# Editing a nanobody against a polymerase beta nucleotidyltransferase domain

The target was a bacterial polymerase beta nucleotidyltransferase domain-containing protein.

Target sequence: MTVKLEYKEQLILIIHKYLPMATIYLFGSRARGDHSSTSDIDLAVDAGAPIAFSLLLKILSEIDGSTIPMKVDVVDMNSASEAIKESIKREGIIWTK

Starting nanobody, numbered sequentially like the target: QVKLQESGGGLVQPGGSLRLSCASSVPISRLSRSGWYRQAPGKQRELVAGITLRGRTLYADSVKGRFTISRDDAKNTVFLQMNSLTTEDTAVYYCNANIRELFGSLDYWGQGTQVTVSS

In silico complex, binder last:
Amino acid sequence: MTVKLEYKEQLILIIHKYLPMATIYLFGSRARGDHSSTSDIDLAVDAGAPIAFSLLLKILSEIDGSTIPMKVDVVDMNSASEAIKESIKREGIIWTK
Amino acid sequence: QVKLQESGGGLVQPGGSLRLSCASSVPISRLSRSGWYRQAPGKQRELVAGITLRGRTLYADSVKGRFTISRDDAKNTVFLQMNSLTTEDTAVYYCNANIRELFGSLDYWGQGTQVTVSS
Repeated sequence: MTVKLEYKEQLILIIHKYLPMATIYLFGSRARGDHSSTSDIDLAVDAGAPIAFSLLLKILSEIDGSTIPMKVDVVDMNSASEAIKESIKREGIIWTK
Repeated sequence: QVKLQESGGGLVQPGGSLRLSCASSVPISRLSRSGWYRQAPGKQRELVAGITLRGRTLYADSVKGRFTISRDDAKNTVFLQMNSLTTEDTAVYYCNANIRELFGSLDYWGQGTQVTVSS
């Protein structure tokens, strides 16, 4: 009900290329199960520290160059508001350990 | 060889606006990402704004709401619209682009254009 396995594997590979120890969470409508097939993929990434701005651009650029057809949003867990962090705690699905 | 040429820099009063252009010698549809960096005297070069192949934009906090990055594929050009300029925006502005090549990706840099904000 969440994300096609091929897309999940691509996204983990792209993010871990730049942030190999980062924990990745799925959140938003796909985590809640109230999504459509065209809904955005909402990811939160916890790298243990804020993600450098230029590195975030590299990650998003590689995702946008992929064959994944829907929009993928990436939230930096360590720069996010407390409201967003609480949402991820409540509804997030861990993709990596 | 990819060449990036900046233009549009100059002297402007605080509160003024400038539009920087970065012309590419190759179709910008080949750029996986492009962006504008700036370097003030005595400081490290910093990313100001970036844009991806799909048009996703990112901005440094210091310029959010004042600067807009865009791309025009027909003109092979990436733009930076800079509004509400302050003296803190004084720097050399560099265009950067990345192209995916057979053996990885390569970054290309323009020569830079000076932006000076002063009374």

All structures and binding outcomes here were computed, and none was measured.

## CDR1 and CDR2 along the target helix

In trial 1, R54A in CDR2 was predicted to leave a poorer binder than the starting design. The arginine had hydrogen-bonded to the target backbone at D64, S66 and I68, where a helix gives way to a loop. Alanine still touched D64 but had no side-chain donors, which probably explained the loss. R54 stayed.

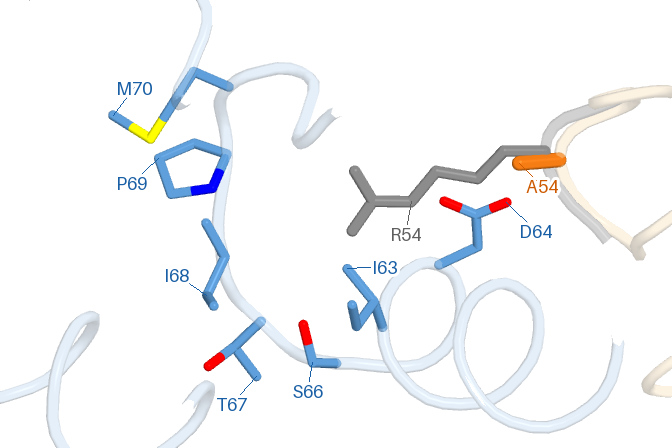
R54A beside target D64, S66 and I68, with the old side chain gray, the new one orange and the target's residues blue. These views use one predicted model apiece and draw its polar contacts as dashes; the text counts only contacts that most of the models share.

With R33Y applied in CDR1 in trial 2, modelled binding strengthened. Both side chains lay against the target's helical L57, K58 and S61, but arginine put a positive charge beside K58. Tyrosine covered the same patch, presumably without the repulsion, and this design became the running best.

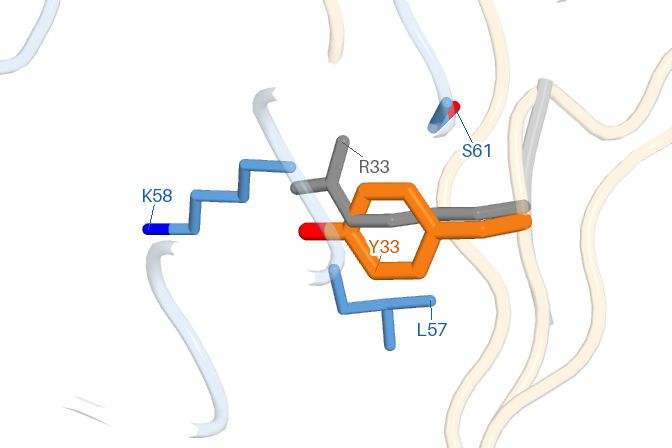
R33Y with target L57, K58 and S61.

Trial 3 combined S34V in CDR1 with L53I in CDR2, and the computed verdict was stabilizing. Position 34 lost its faint contact with target L57, while I53 settled against D64, which leucine had only grazed. In CDR3, R100 gained a salt bridge to target E62, though it also neared the positive K17. Neither edit could be credited alone, and both were carried forward.

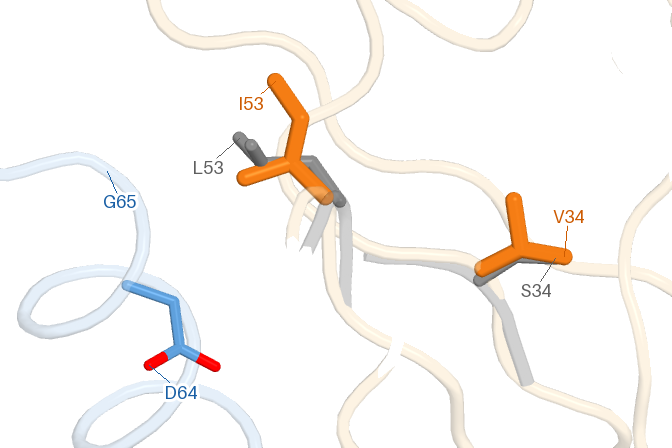
L53I and S34V with target D64 and G65.

In trial 4, Y33I with R56V was expected to impair binding severely. The complex could not be modelled reliably, so the new contacts were unknown. R56, in CDR2, had rested on target L60, formed salt bridges with D64 and D73, and hydrogen-bonded to the backbone of V72. Valine has neither that reach nor that charge, although trimming Y33 may also have hurt. The running best stood.

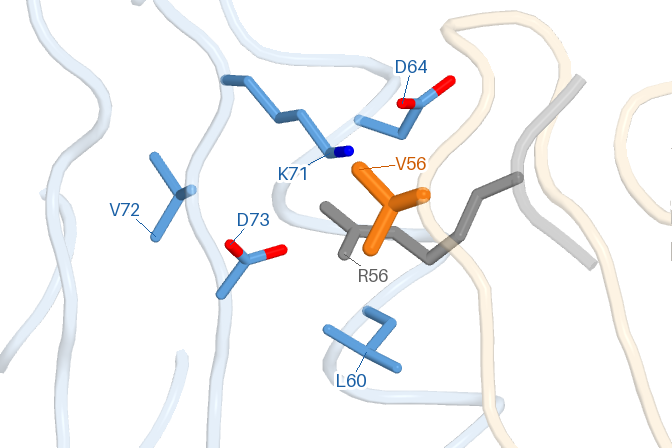
R56V with target L60, D64, V72 and D73.

Against the running best, trial 5's Y33H, T52N and L58T were predicted to leave a much poorer binder, and were dropped. H33 kept tyrosine's partners, N52 hydrogen-bonded to target S61 and D64, and the binder's D107 gained a salt bridge to K58. But L58 in CDR2 had nestled among target F53, L56, L57 and L60, and threonine reached only F53, which the framework's A60 no longer touched. The polar gains apparently could not make up for the lost hydrophobic contact.

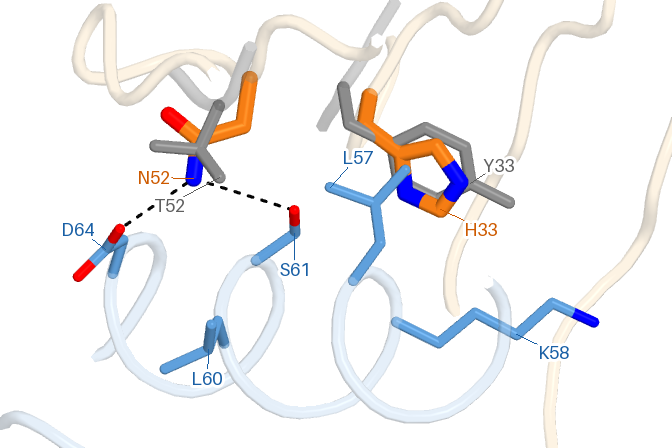
T52N and Y33H with target L57, K58, S61 and D64.

When Y33W, R56L and Y59L were applied in trial 6, predicted binding weakened sharply, and the set was discarded. No dependable complex emerged. The old Y59, in CDR2, had merely brushed target F53, so the likelier causes were a bulkier ring at 33 or an uncharged leucine facing the target's aspartates.

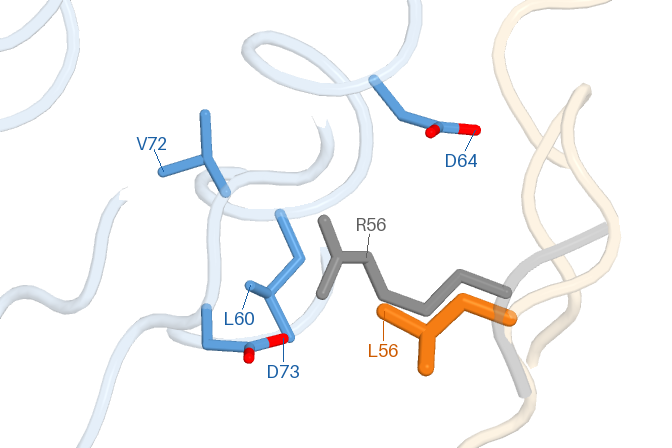
R56L with target L60, D64, V72 and D73.

## CDR3 and the surface around target K58 and S61

Trial 7 introduced N98E in CDR3, and the computed verdict was neutral. Asparagine had made no lasting contact. Glutamate only skimmed target K58, while the binder's Y33 gained a hydrogen bond to that lysine. The opposite charges may have met too loosely to matter, and the edit was not kept.

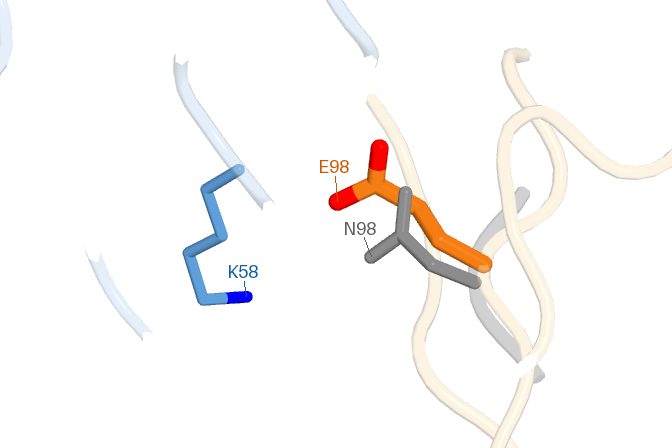
N98E with target K58.

S32Q, Y33F and T52L, in trial 8, were expected to impair binding greatly and went no further. Q32 in CDR1 gained a hydrogen bond to the backbone of target S61, but F33 held only L57. L52 touched more of the helix than threonine had, yet lost the hydrogen bond to D64. The binder's L47 and L58 also slipped off target S54 and L56, suggesting a disturbed fit.

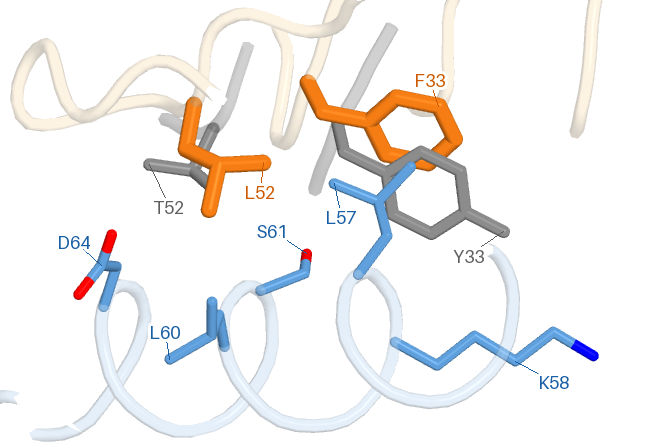
T52L and Y33F with target L57, K58, L60, S61 and D64.

In trial 9, Y33L, G50S and R100N were predicted to leave a far poorer binder than the running best, which remained in place. L33 reached only target S61, and N100 traded the salt bridge with E62 for a hydrogen bond to S61. Serine at 50 in CDR2 pressed on L57, which glycine had hardly met. It may have propped the surfaces apart, since the binder's L47, L58 and A60 each lost contact with part of the helix.

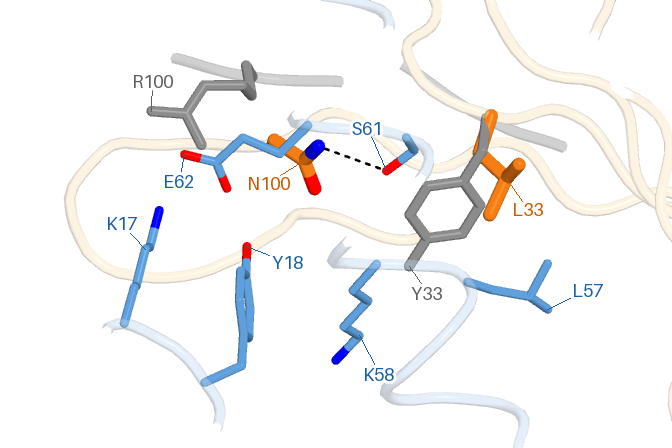
Y33L and R100N with target L57, K58, S61 and E62.

## CDR2 opposite target D64 and D73

With Y33H and R56M in trial 10, modelled binding weakened greatly, and neither was kept. Histidine preserved tyrosine's contacts and added a hydrogen bond to target S61. Methionine touched D64 but gave up the salt bridges and the bond to V72. Nearby, I53 left target D64 and R54 lost its bond to S66. Despite small gains elsewhere, this pointed to the loss of R56 as the likelier cause.

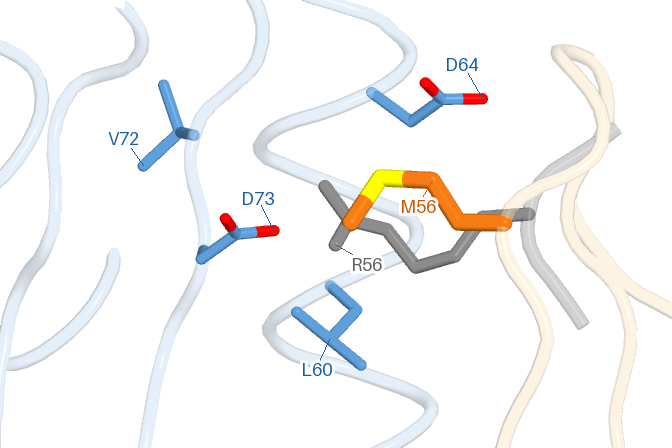
R56M with target L60, D64, V72 and D73.

Trial 11 carried G50D, T52F and Y59M, and the computed verdict was strongly destabilizing. With no trustworthy model of the complex, only the old contacts offered clues. Aspartate would put a charge beside the target's hydrophobic L57, and phenylalanine would crowd the spot where T52 bonded to D64. All were dropped.

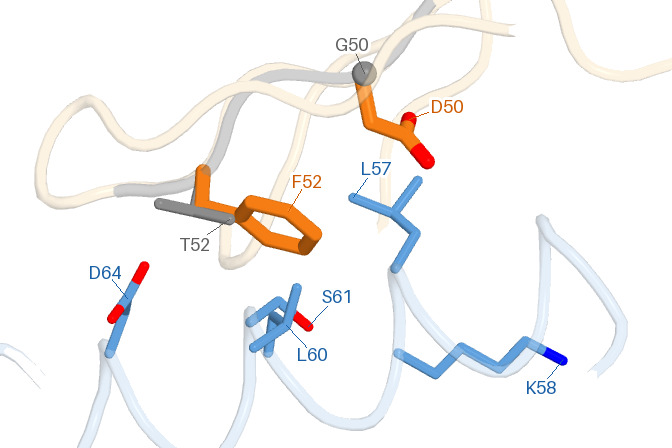
T52F and G50D, laid onto the earlier design's pose, with target L57, S61 and D64.

## CDR3 near target K17 and E62

In trial 12, R100L with S105I was expected to impair binding, so the running best stood. Leucine removed the like-charge pairing with target K17 but also the salt bridge to E62. I105 only grazed K17, Y18 and E62, where serine had made no stable contact. Hydrophobic side chains seemed to gain little on this largely polar patch.

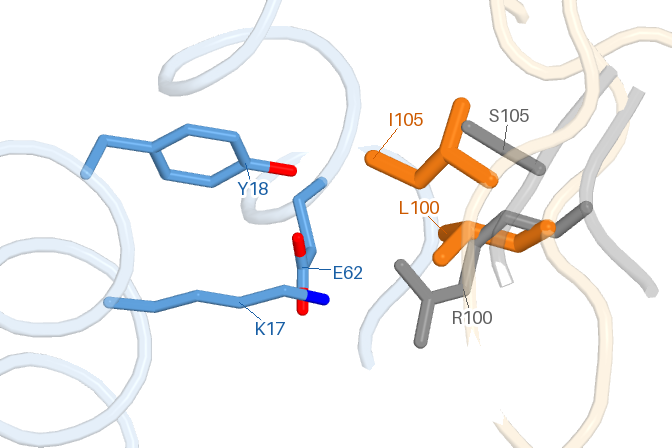
R100L and S105I with target K17, Y18 and E62.

Trial 13's L106I was predicted to leave the binder essentially unchanged from the running best. Neither isomer made sustained contact with the target, so the branching probably mattered little. Leucine stayed.

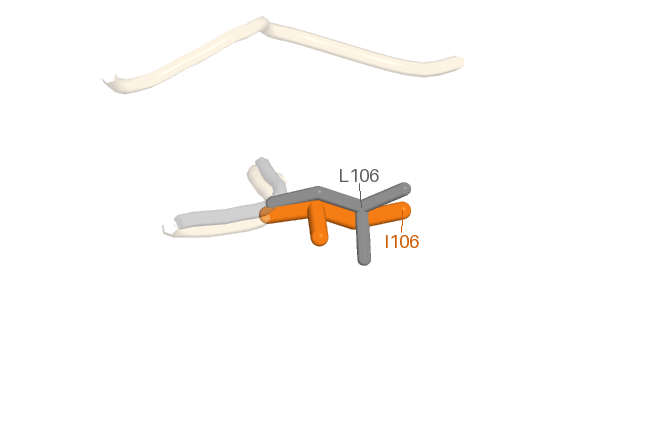
L106I, with no target residue close enough to be drawn.

## CDR2 and its neighbors along target F53 to D64

When T52I and R56G were applied in trial 14, predicted binding fell steeply, and both were set aside. Isoleucine spread onto target L57 and L60 but could not hydrogen-bond to D64, and glycine retained none of R56's contacts. The binder's I53 also left D64, and R54 lost its bond to I68, as though the loop had loosened.

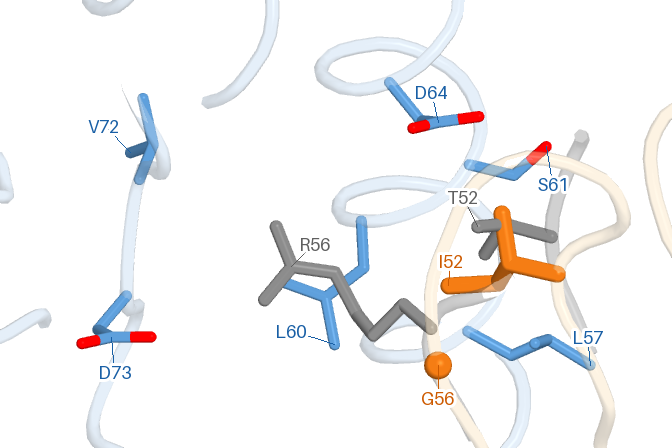
T52I and R56G with target L57, L60, D64, V72 and D73.

Trial 15 tested Y59S, and the computed verdict was neutral. Serine brushed target F53 just as tyrosine had, suggesting that the ring contributed little. The edit was not carried forward.

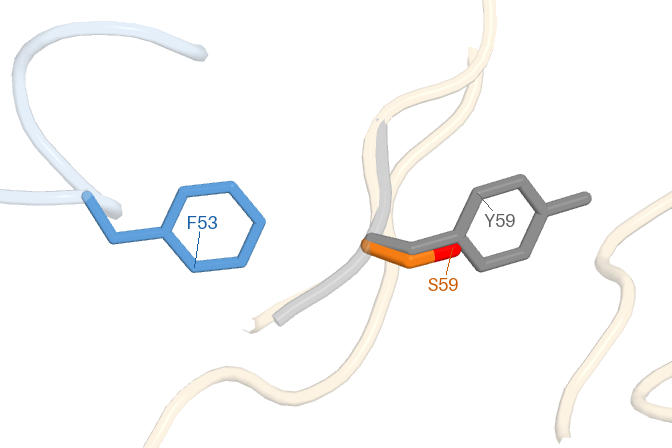
Y59S with target F53.

R54M, R56T and Y59R, in trial 16, were expected to impair binding severely and were discarded. No credible binding mode was found. The edits removed the arginines that had bonded to the target's loop backbone and aspartates, and a new arginine out by F53 was probably too distant to substitute.

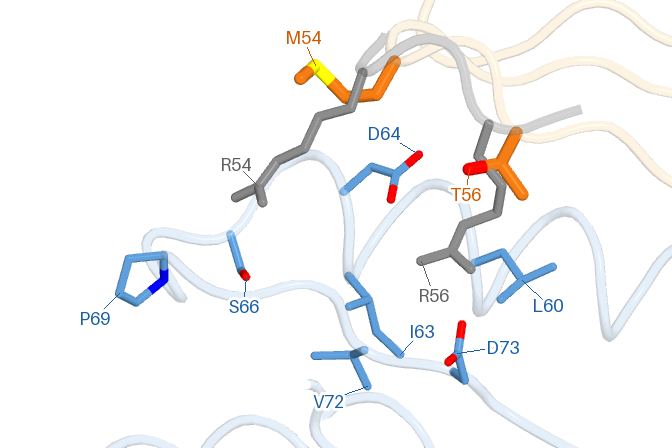
R54M and R56T with target D64, S66, V72 and D73.

Against the running best, trial 17's I51S and T52V were predicted to leave a much poorer binder. Position 51 only skimmed target L57 either way. Valine, nearly threonine's shape, added contact with L60 but lacked the hydroxyl to bond with D64. The binder's I53 and R100 lost their hold on D64 and E62, though S32 gained a backbone hydrogen bond to S61. The missing hydroxyl was a plausible cause, but I51S might also have unsettled the loop. Neither was kept.

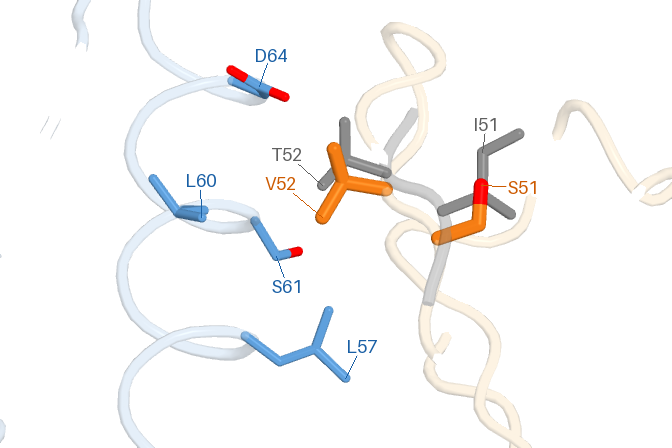
T52V and I51S with target L57, L60, S61 and D64.

With S32L, Y59I and E101I in trial 18, modelled binding strengthened, giving a new running best. L32 lightly touched target G65 as well as S61, I59 brushed F53 as before, and position 101 in CDR3 still made no lasting contact. R100 moved away from target K17 and lost its salt bridge to E62, so that bridge appeared dispensable. The contacts did not explain the gain, and all the edits went forward together.

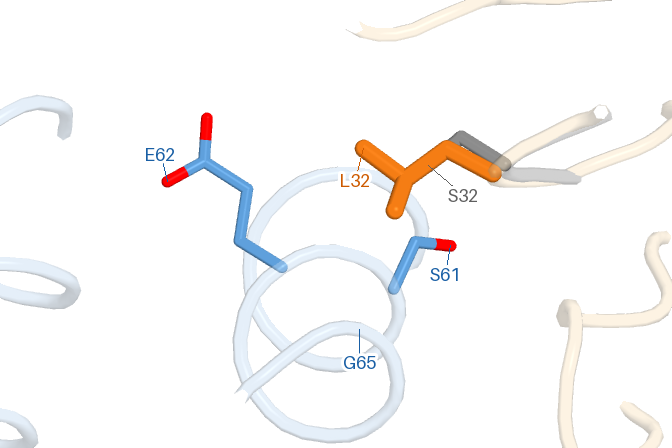
S32L with target S61, E62 and G65.

Trial 19 combined T52Y, R56V and R100E, and the computed verdict was strongly destabilizing. The variant could not be placed on the target with confidence and was dropped. R100 had by then only fleeting contacts with target E62, G65 and S66, though a glutamate there might be repelled by E62. Losing the bonds from T52 and R56 to the target's aspartates seemed the larger cost.

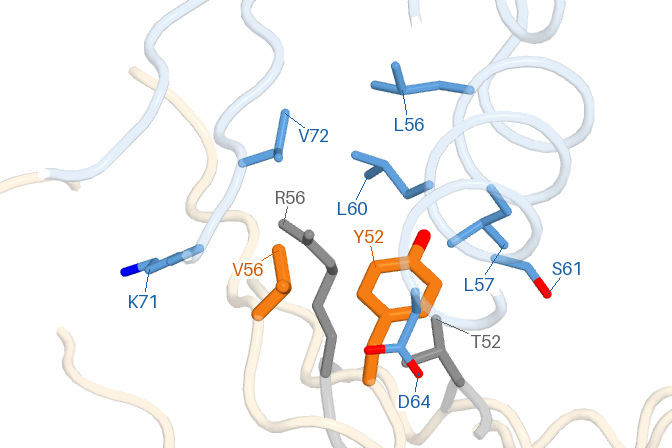
T52Y and R56V with target L57, L60, S61, D64 and V72.

## What this target wants from a binder

The overall best came from trial 18 and carried S32L, R33Y, S34V, L53I, Y59I and E101I. It was predicted to bind far better than the starting design, with a confidently modelled interface.

Final sequence: QVKLQESGGGLVQPGGSLRLSCASSVPISRLLYVGWYRQAPGKQRELVAGITIRGRTLIADSVKGRFTISRDDAKNTVFLQMNSLTTEDTAVYYCNANIRILFGSLDYWGQGTQVTVSS

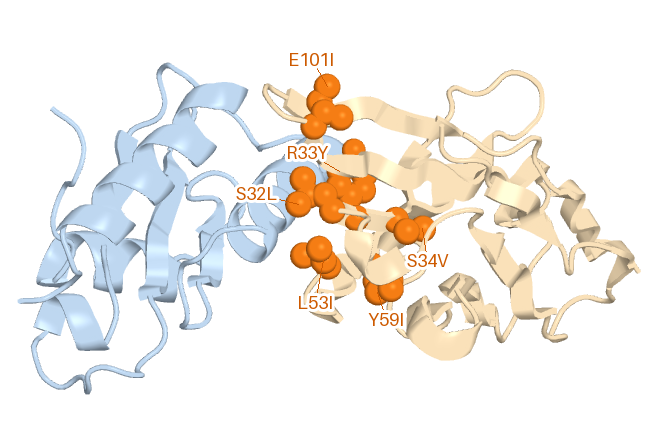
The final complex, with the target pale blue, the binder pale orange and the side chains that differ from the start as orange spheres.

The predictions favored hydrophobic cover for the target's F53, L56, L57 and L60, supplied by the binder's L58 and the framework's L47 and A60, with glycine retained at 50. Over target L57, K58 and S61, they preferred tyrosine to arginine at position 33. Other residues there appeared only alongside further edits, in designs that fared much worse.

Around target D64, the predictions favored hydrogen-bond donors and positive charge: a small hydroxyl-bearing threonine at 52, arginine at 54 for the loop backbone, and arginine at 56 to span D64 and D73, with I53 resting alongside. Every design that replaced T52 or R56 was predicted to bind far worse, although neither was edited alone. Positions 59, 98 and 106 tolerated the single edits tried.

The models argued against putting a positive charge at 33 beside target K58, shrinking the binder's L58, or trading CDR2's polar bonds for extra hydrophobic contact.